Interviewer: The target is a bacterial DUF190 domain-containing protein, possibly just one domain of it: MKPGLAKRLRIYLGESDHYQGQPLYHWIVKKARELGLAGATVYRGIEGFGATSRIHSARLLALSSDLPILVEIVDTEPYIEKILPFLQECLSGSLLTIEDVEALKYEEGASK

The starting nanobody, numbered sequentially along its chain, is: EVQLVESGGGLVQPGGSLRLSCAASGRTISTYTMGWFRQAPGKGRELVASISGSSGSTYYPDSVEGRFTISRDNAKRMVYLQMNSLRAEDTAVYYCAAVRSRASGGLSNYWGQGTQVTVSS

Backbone model:
């Protein structure tokens, strides 16, 4: 990814969400890699709630917890748009946000 | 609200060609990323072509690259899929789809009802 204007995509999921027999967050990371996006990061939340208003928290019960998951991708708009049809297929009611960011990537000593 | 209606499906011999059309009504689709998905009996739905709303960049999976071409005409609110060198494994229901992010969060997305493509001798 070149330095400059980019988009930050955030996808809010549950840890127990699955698609095509695997954790949804993992499926999304693999798809992003296949599509040549610059990267994807998964964060595990310690507490949250979604459309059902049920609270999911590591504090309540570790064995029964379905913790919140955030998948974050920063890339240029065309690359973000490349993954959106796949998200259209795999997401069901998930919160997804996109915002403009200035992305900087410092390269050591490379002549480019 | 956007409604998507596909047309142009049918029966074709292996090696033949078909052109699918997708008409959008309701509101403009110029900012949406448009795509074609297909679903064969007993299989999951898979993306076979997409075209970016912002740049017009296209994407194709390996299984159809070089054979399928997506295009759009925003003025006519049409999206097309040109399918050449068709094979038996291309037999499926083909769906037109539209997607973009929402400023309020989530996806703004729409699906058509599908058109059948059958490739057989």
């Amino acid at each position: 990814m070149k330095p400059g204007l980019a988009k930050r995509l955030r996808i809010y999921l549950g840890e127990s969400d699955h698609y095509q027999g695997q954790p949804l967050y993992h499926w999304i990371v693999k798809k992003a890699r296949e599509l040549g996006l610059a990267g994807a990061t998964v964060y595990r939340g310690i507490e949250g709630f979604g459309a059902t208003s049920r609270i999911h928290s590591a504090r309540l019960l570790a064995l029964s917890s379905d913790l919140p998951i955030l998948v974050e991708i920063v890339d240029t708009e065309p690359y973000i748009e490349k993954i959106l049809p796949f998200l259209q297929e795999c997401l069901s009611g998930s919160l997804l946000t996109i915002e403009d960011v200035e992305a900087l990537k410092y390269e050591e000593g490379a002549s480019k | 609200e956007v409604q998507l209606v596909e047309s142009g499906g049918g029966l074709v011999q292996p090696g033949g060609s078909l052109r699918l059309s997708c008409a959008a009504s309701g509101r403009t689709i110029s900012t949406y990323t448009m795509g074609w998905f297909r679903q064969a009996p007993g299989k999951g739905r898979e993306l076979v072509a997409s075209i970016s709303g912002s740049s017009g960049s296209t994407y194709y999976p390996d299984s159809v690259e070089g054979r399928f071409t997506i295009s759009r005409d925003n003025a006519k609110r049409m999206v097309y899929l040109q399918m050449n060198s068709l094979r038996a494994e291309d037999t499926a229901v083909y769906y037109c789809a539209a997607v973009r992010s929402r400023a309020s969060g989530g996806l703004s997305n729409y699906w058509g009802q599908g058109t059948q493509v059958t490739v057989s001798s």

Designer: All structures and changes in binding here are predictions, not measurements.

Interviewer: The first step makes Gly106→Leu and Tyr110→Asn in the nanobody's CDR3. Gly106 hydrogen-bonds backbone to backbone with the target's Leu96, and Tyr110's backbone bonds to the target's Gln88. What happens?

Designer: The pair is computed to be highly unfavorable, with no reliable complex. Both bonds use the binder's backbone, so altered loop shape may be responsible, but neither mutation is isolated.

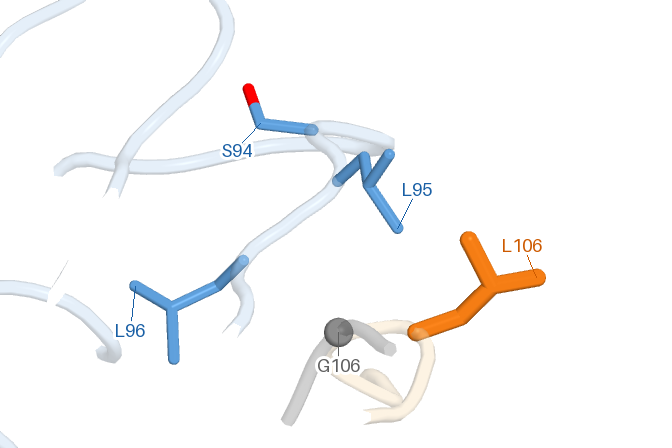
Gly106→Leu near the target's Ser94, Leu95 and Leu96, with old side chains gray, new ones orange and target residues blue. Each close-up shows one of several predicted models, with close polar atoms joined by dashes; the discussion ignores those that don't recur across predictions.

Interviewer: What about Thr33→Lys in CDR1 with Tyr59→Gln in CDR2? Thr33 rests on the target's Pro85, and Tyr59 on its Leu35, Lys82 and Phe86.

Designer: This ranks far below the starting design, and its placement is uncertain. Glutamine may be a poor substitute for a ring covering that largely nonpolar patch.

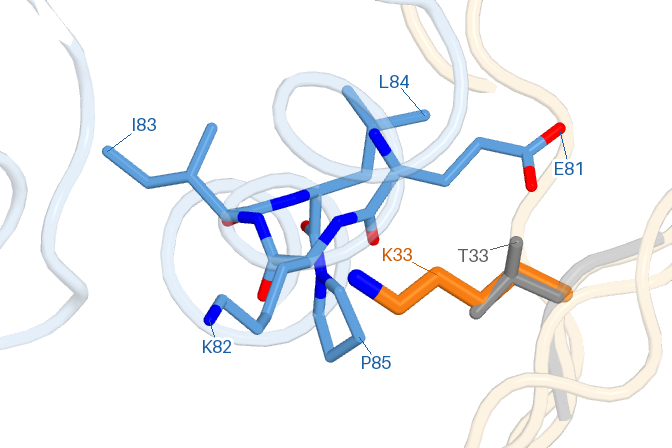
Thr33→Lys, laid onto the earlier pose, by target residues Glu81 through Pro85.

Interviewer: In CDR3, Ala97 grazes the target's Gln88 and Arg100 its Leu84. How do Ala97→Gln and Arg100→Phe fare?

Designer: They underperform badly in silico, leaving no credible binding mode. Such faint original contacts don't explain the loss.

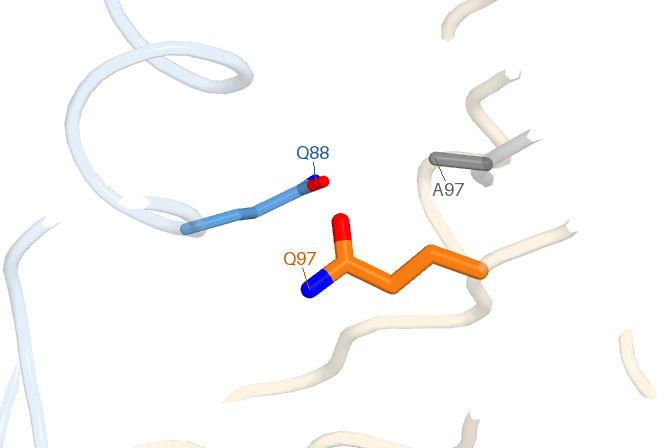
Ala97→Gln beside the target's Gln88.

Interviewer: Take Val99→Leu with Tyr110→Asp. Val99, in CDR3, sits against the target's Leu84, Pro85 and Gln88, while Tyr110 has its backbone bond to that glutamine.

Designer: The calculation strongly disfavors them and cannot place the nanobody convincingly. Leucine may overfill a snug site, or the loop may need tyrosine's ring for support.

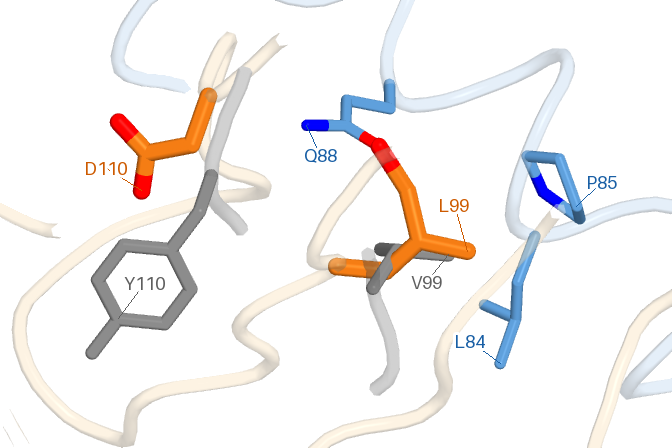
Val99→Leu and Tyr110→Asp with the target's Leu84, Pro85 and Gln88.

Interviewer: And Tyr59→Arg with Leu107→Phe? Tyr59 covers the target's Leu35, Lys82 and Phe86, and CDR3's Leu107 nestles against its Leu87 and Leu96.

Designer: They are predicted to impair binding severely, and no dependable arrangement emerges. Arginine would bring positive charge near the target's Lys82, and phenylalanine may be too bulky among the leucines. Either could matter.

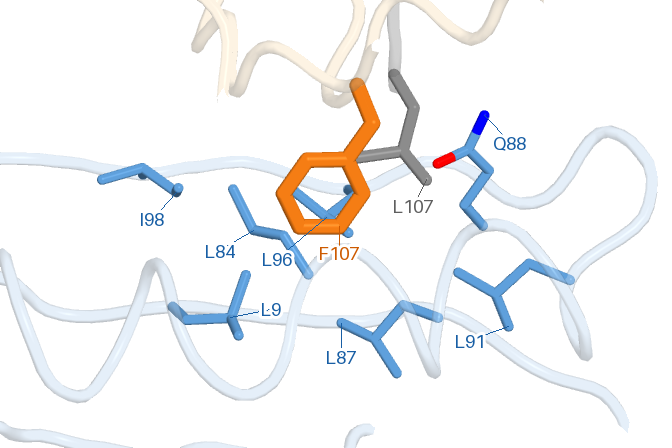
Leu107→Phe, overlaid on the earlier pose, among target residues including Leu87, Leu96 and Ile98.

Interviewer: Another step pairs Thr33→Arg with Tyr59→Met, replacing the threonine on the target's Pro85 and the tyrosine on its Leu35, Lys82 and Phe86.

Designer: It ranks about level, so the starting design stays. Arg33 lies against the target's Glu81 and Pro85, forming a salt bridge with Glu81 and a hydrogen bond to its backbone. However, the binder's Ser54 loses its bonds to Glu81, and Met59 reaches only the target's Lys82. The gains and losses plausibly cancel.

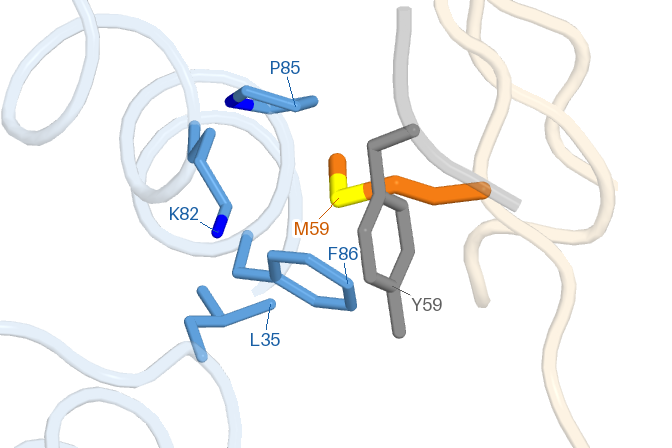
Tyr59→Met with the target's Leu35, Lys82, Pro85 and Phe86.

Interviewer: What comes of Ser52→Val and Gly106→Pro? Ser52, in CDR2, hydrogen-bonds to the target's Glu81, and Gly106 pairs with the backbone of its Leu96.

Designer: The variant ranks much lower, without a trustworthy complex. Valine has no hydroxyl to offer, while proline restricts the backbone and lacks an amide hydrogen. Like leucine earlier, it may disturb a loop shape that glycine allows.

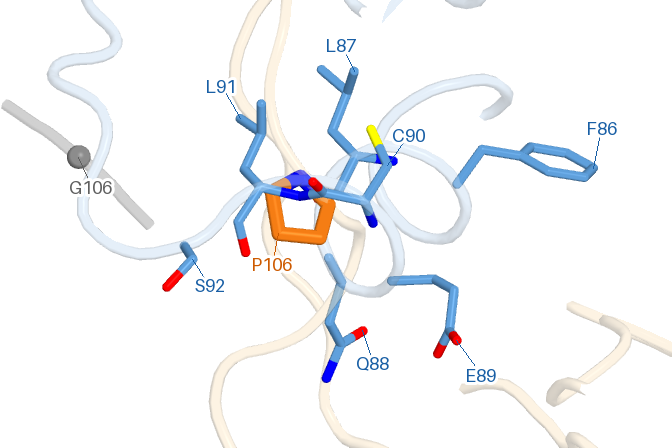
Gly106→Pro, superimposed on the earlier pose, with target residues Phe86 through Ser92.

Interviewer: Now Gly53→Leu in CDR2 and Gly105→Ser in CDR3. Gly53 only brushes the target's Glu81, and Gly105 skims its Leu95, Leu96 and Thr97.

Designer: These are computed to be very unfavorable, with the docking left unresolved. Leucine may need more room than position 53 offers, or the loop may rely on Gly105's flexibility.

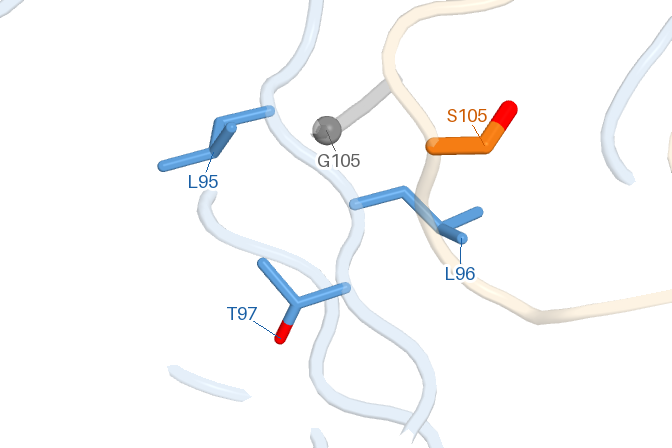
Gly105→Ser, placed on the earlier pose, near the target's Leu95, Leu96 and Thr97.

Interviewer: How about Ser50→Lys with Asn109→Ser? CDR2's Ser50 has a glancing contact with the target's Pro85, and CDR3's Asn109 leans on its Gln88.

Designer: That combination is heavily disfavored by the calculation, which finds no convincing fit. A long, charged lysine could crowd the target's Pro85, and serine could give up contact with its Gln88.

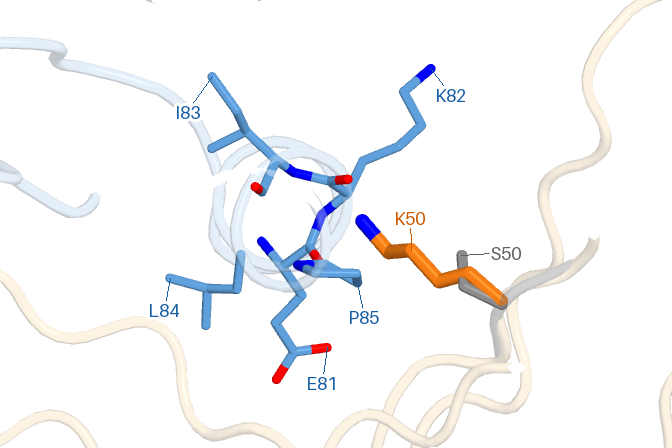
Ser50→Lys, laid onto the earlier pose, alongside target residues Glu81 through Pro85.

Interviewer: Consider Ser54→Pro and Tyr110→Arg. Ser54, in CDR2, touches the target's Glu77 and bonds to its Glu81 through both backbone and side chain. Tyr110's backbone bonds to the target's Gln88.

Designer: Binding is predicted to suffer greatly, and the complex is poorly defined. Proline can donate neither of serine's hydrogen bonds. Asparagine, aspartate and arginine at position 110 all accompany steep drops, though always with a second mutation.

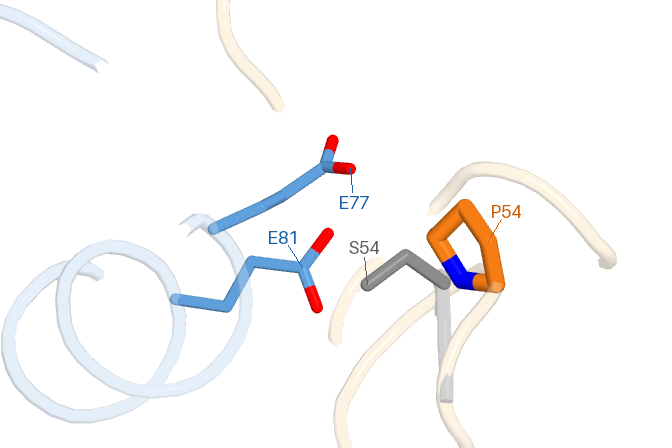
Ser54→Pro, overlaid on the earlier pose, by the target's Glu77 and Glu81.

Interviewer: What do Thr33→Val and Gly53→Ala do? Thr33 contacts the target's Pro85, and Gly53 just reaches its Glu81.

Designer: Together they outperform the starting design in silico and become the best design so far. Val33 packs against the target's Glu81 as well as Pro85, and Ala53's backbone hydrogen-bonds to Glu81. Valine keeps threonine's shape with a methyl replacing the hydroxyl, which probably suits proline's nonpolar ring. Alanine may steady the loop without leucine's bulk. The credit can't be divided.

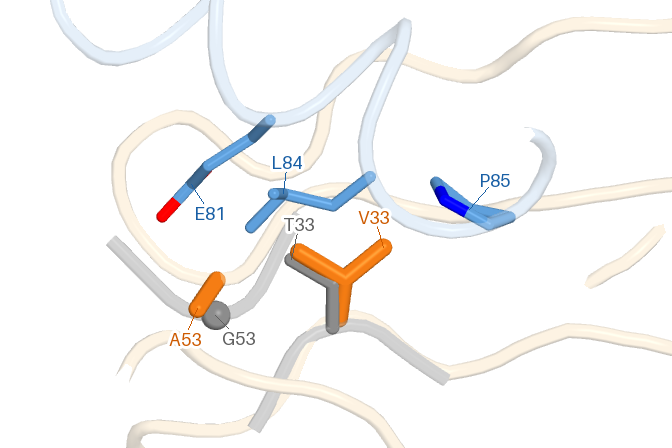
Thr33→Val and Gly53→Ala with the target's Glu81, Leu84 and Pro85.

Interviewer: From that design, the step is Val33→Asn with Ser54→Gly. Val33 lies on the target's Glu81 and Pro85, while Ser54 touches its Glu77 and bonds to Glu81.

Designer: This ranks far beneath the best design so far, with no reliable placement. Asparagine may cover the target's Pro85 poorly, and glycine removes a hydroxyl that bonds to its Glu81.

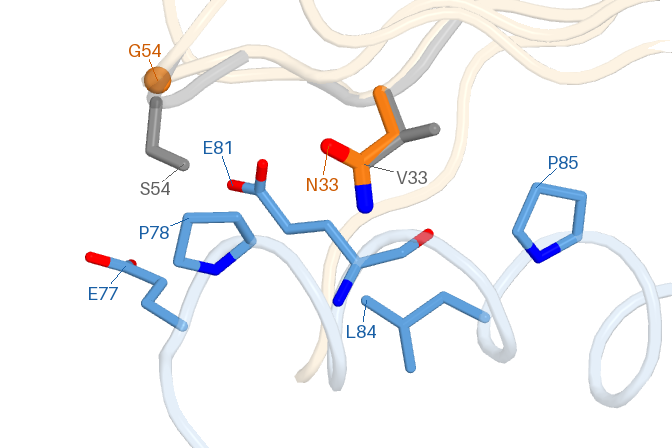
Val33→Asn and Ser54→Gly, superimposed on the earlier pose, near the target's Glu77, Glu81 and Pro85.

Interviewer: Suppose Val33→Asn comes with Asn109→Asp instead, changing the contacts with the target's Glu81 and Pro85 and with its Gln88, respectively.

Designer: The pair is computed to be markedly unfavorable, and the binding mode is unclear. Besides losing valine's packing, it adds negative charge facing an acidic helix, which may be unwelcome.

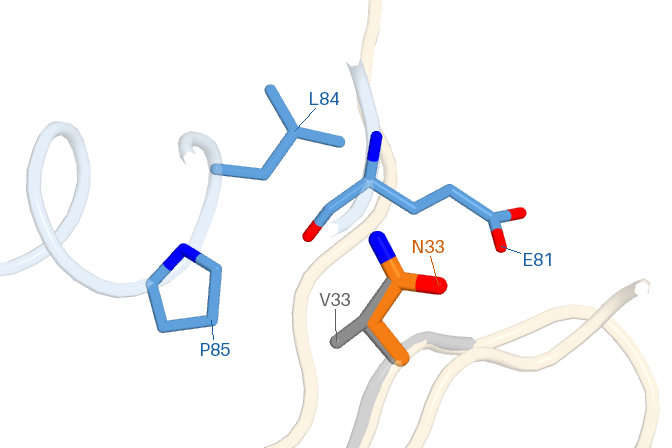
Val33→Asn, placed on the earlier pose, beside the target's Glu81, Leu84 and Pro85.

Interviewer: And Asn109→Asp with Ala53→Gly? Asn109 rests on the target's Gln88, and Ala53's backbone bonds to its Glu81.

Designer: It underperforms by a wide margin in silico, yielding no credible complex. The starting design tolerates Gly53, so suspicion falls on Asp109, without proof. With serine there also accompanying a drop, the site may prefer asparagine's neutral amide.

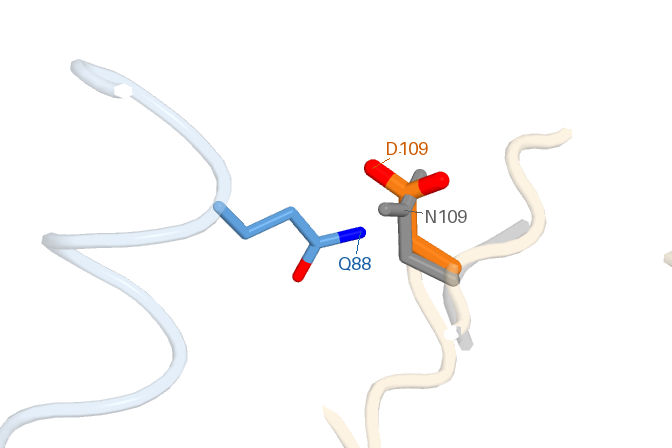
Asn109→Asp, laid onto the earlier pose, next to the target's Gln88.

Interviewer: What of Ser52→Thr with Ser104→Asp? In the best design so far, Ser52 rests against the target's Glu81, and CDR3's Ser104 has no lasting target contact.

Designer: The calculation favors this pair, and both are carried forward. Thr52 still sits against the target's Glu81, Asp104 makes no persistent contact, and the binder's Ser54 no longer touches the target's Glu77. These contacts don't explain the gain. Threonine does keep the hydroxyl that valine lacked, though neither was tried alone.

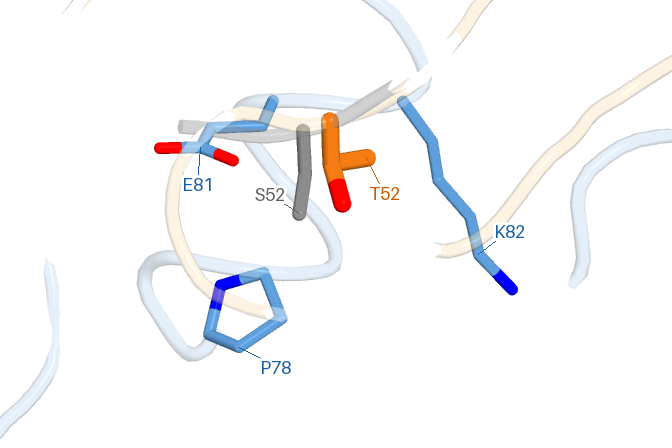
Ser52→Thr with the target's Pro78, Glu81 and Lys82.

Interviewer: On that background come Ser101→Ile and Ser108→Asp, both in CDR3. Ser101 touches the target's Ile98, while Ser108 has no consistent partner on the target.

Designer: They are predicted to improve binding, and both stay. Ile101 now contacts the target's Leu84 as well as Ile98, while Asp108 still has no steady partner. A larger nonpolar side chain probably fills the space between helix and strand better, although aspartate could contribute indirectly.

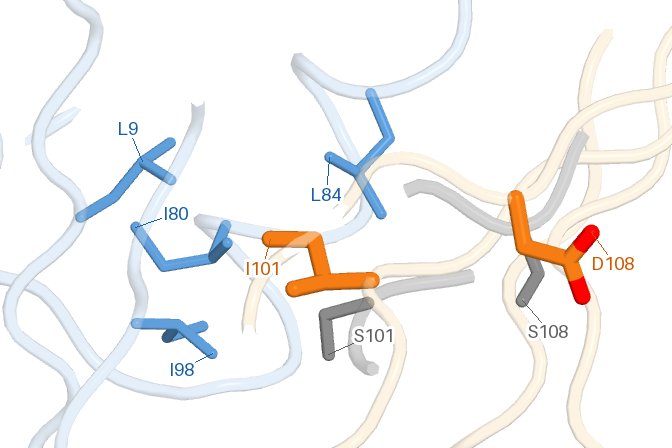
Ser101→Ile and Ser108→Asp with the target's Leu9, Ile80, Leu84 and Ile98.

Interviewer: Which design comes out best overall?

Designer: The one carrying Thr33→Val, Ser52→Thr, Gly53→Ala, Ser101→Ile, Ser104→Asp and Ser108→Asp. It ranks far higher than the start, with a moderately confident predicted interface: EVQLVESGGGLVQPGGSLRLSCAASGRTISTYVMGWFRQAPGKGRELVASITASSGSTYYPDSVEGRFTISRDNAKRMVYLQMNSLRAEDTAVYYCAAVRIRADGGLDNYWGQGTQVTVSS

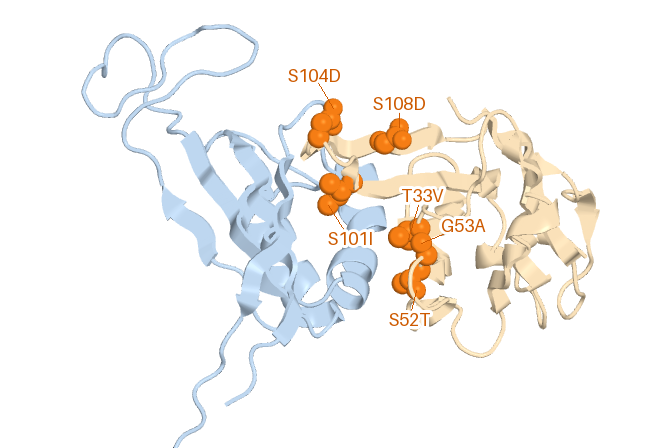
The whole final complex, with the target pale blue, the binder pale orange and side chains that differ from the start as orange spheres.

Interviewer: So what does this target want from a binder?

Designer: The predictions favor nonpolar cover over the target's helix around Pro85 and Phe86, supplied by the binder's Val33, Val99, Tyr59 and framework residues Phe37 and Leu47. Where that helix meets the target's Leu96 and Ile98, they favor aliphatic side chains, namely the binder's Leu107 and Ile101.

The target's Glu81 is best met by compact CDR2 residues, with Thr52 packing and Ala53 and Ser54 hydrogen-bonding. Its Gln88 takes backbone bonds from the binder's Ala98 and Tyr110, and packing from Asn109 and Trp111. Added aspartates are accommodated at binder positions 104 and 108, which lack steady target contact.

The predictions argue against bulk at binder positions 50 and 53, asparagine at 33, polar replacements for Tyr59, and replacing Ser54, Gly106, Asn109 or Tyr110. Because every mutation comes paired, each of these preferences remains an inference.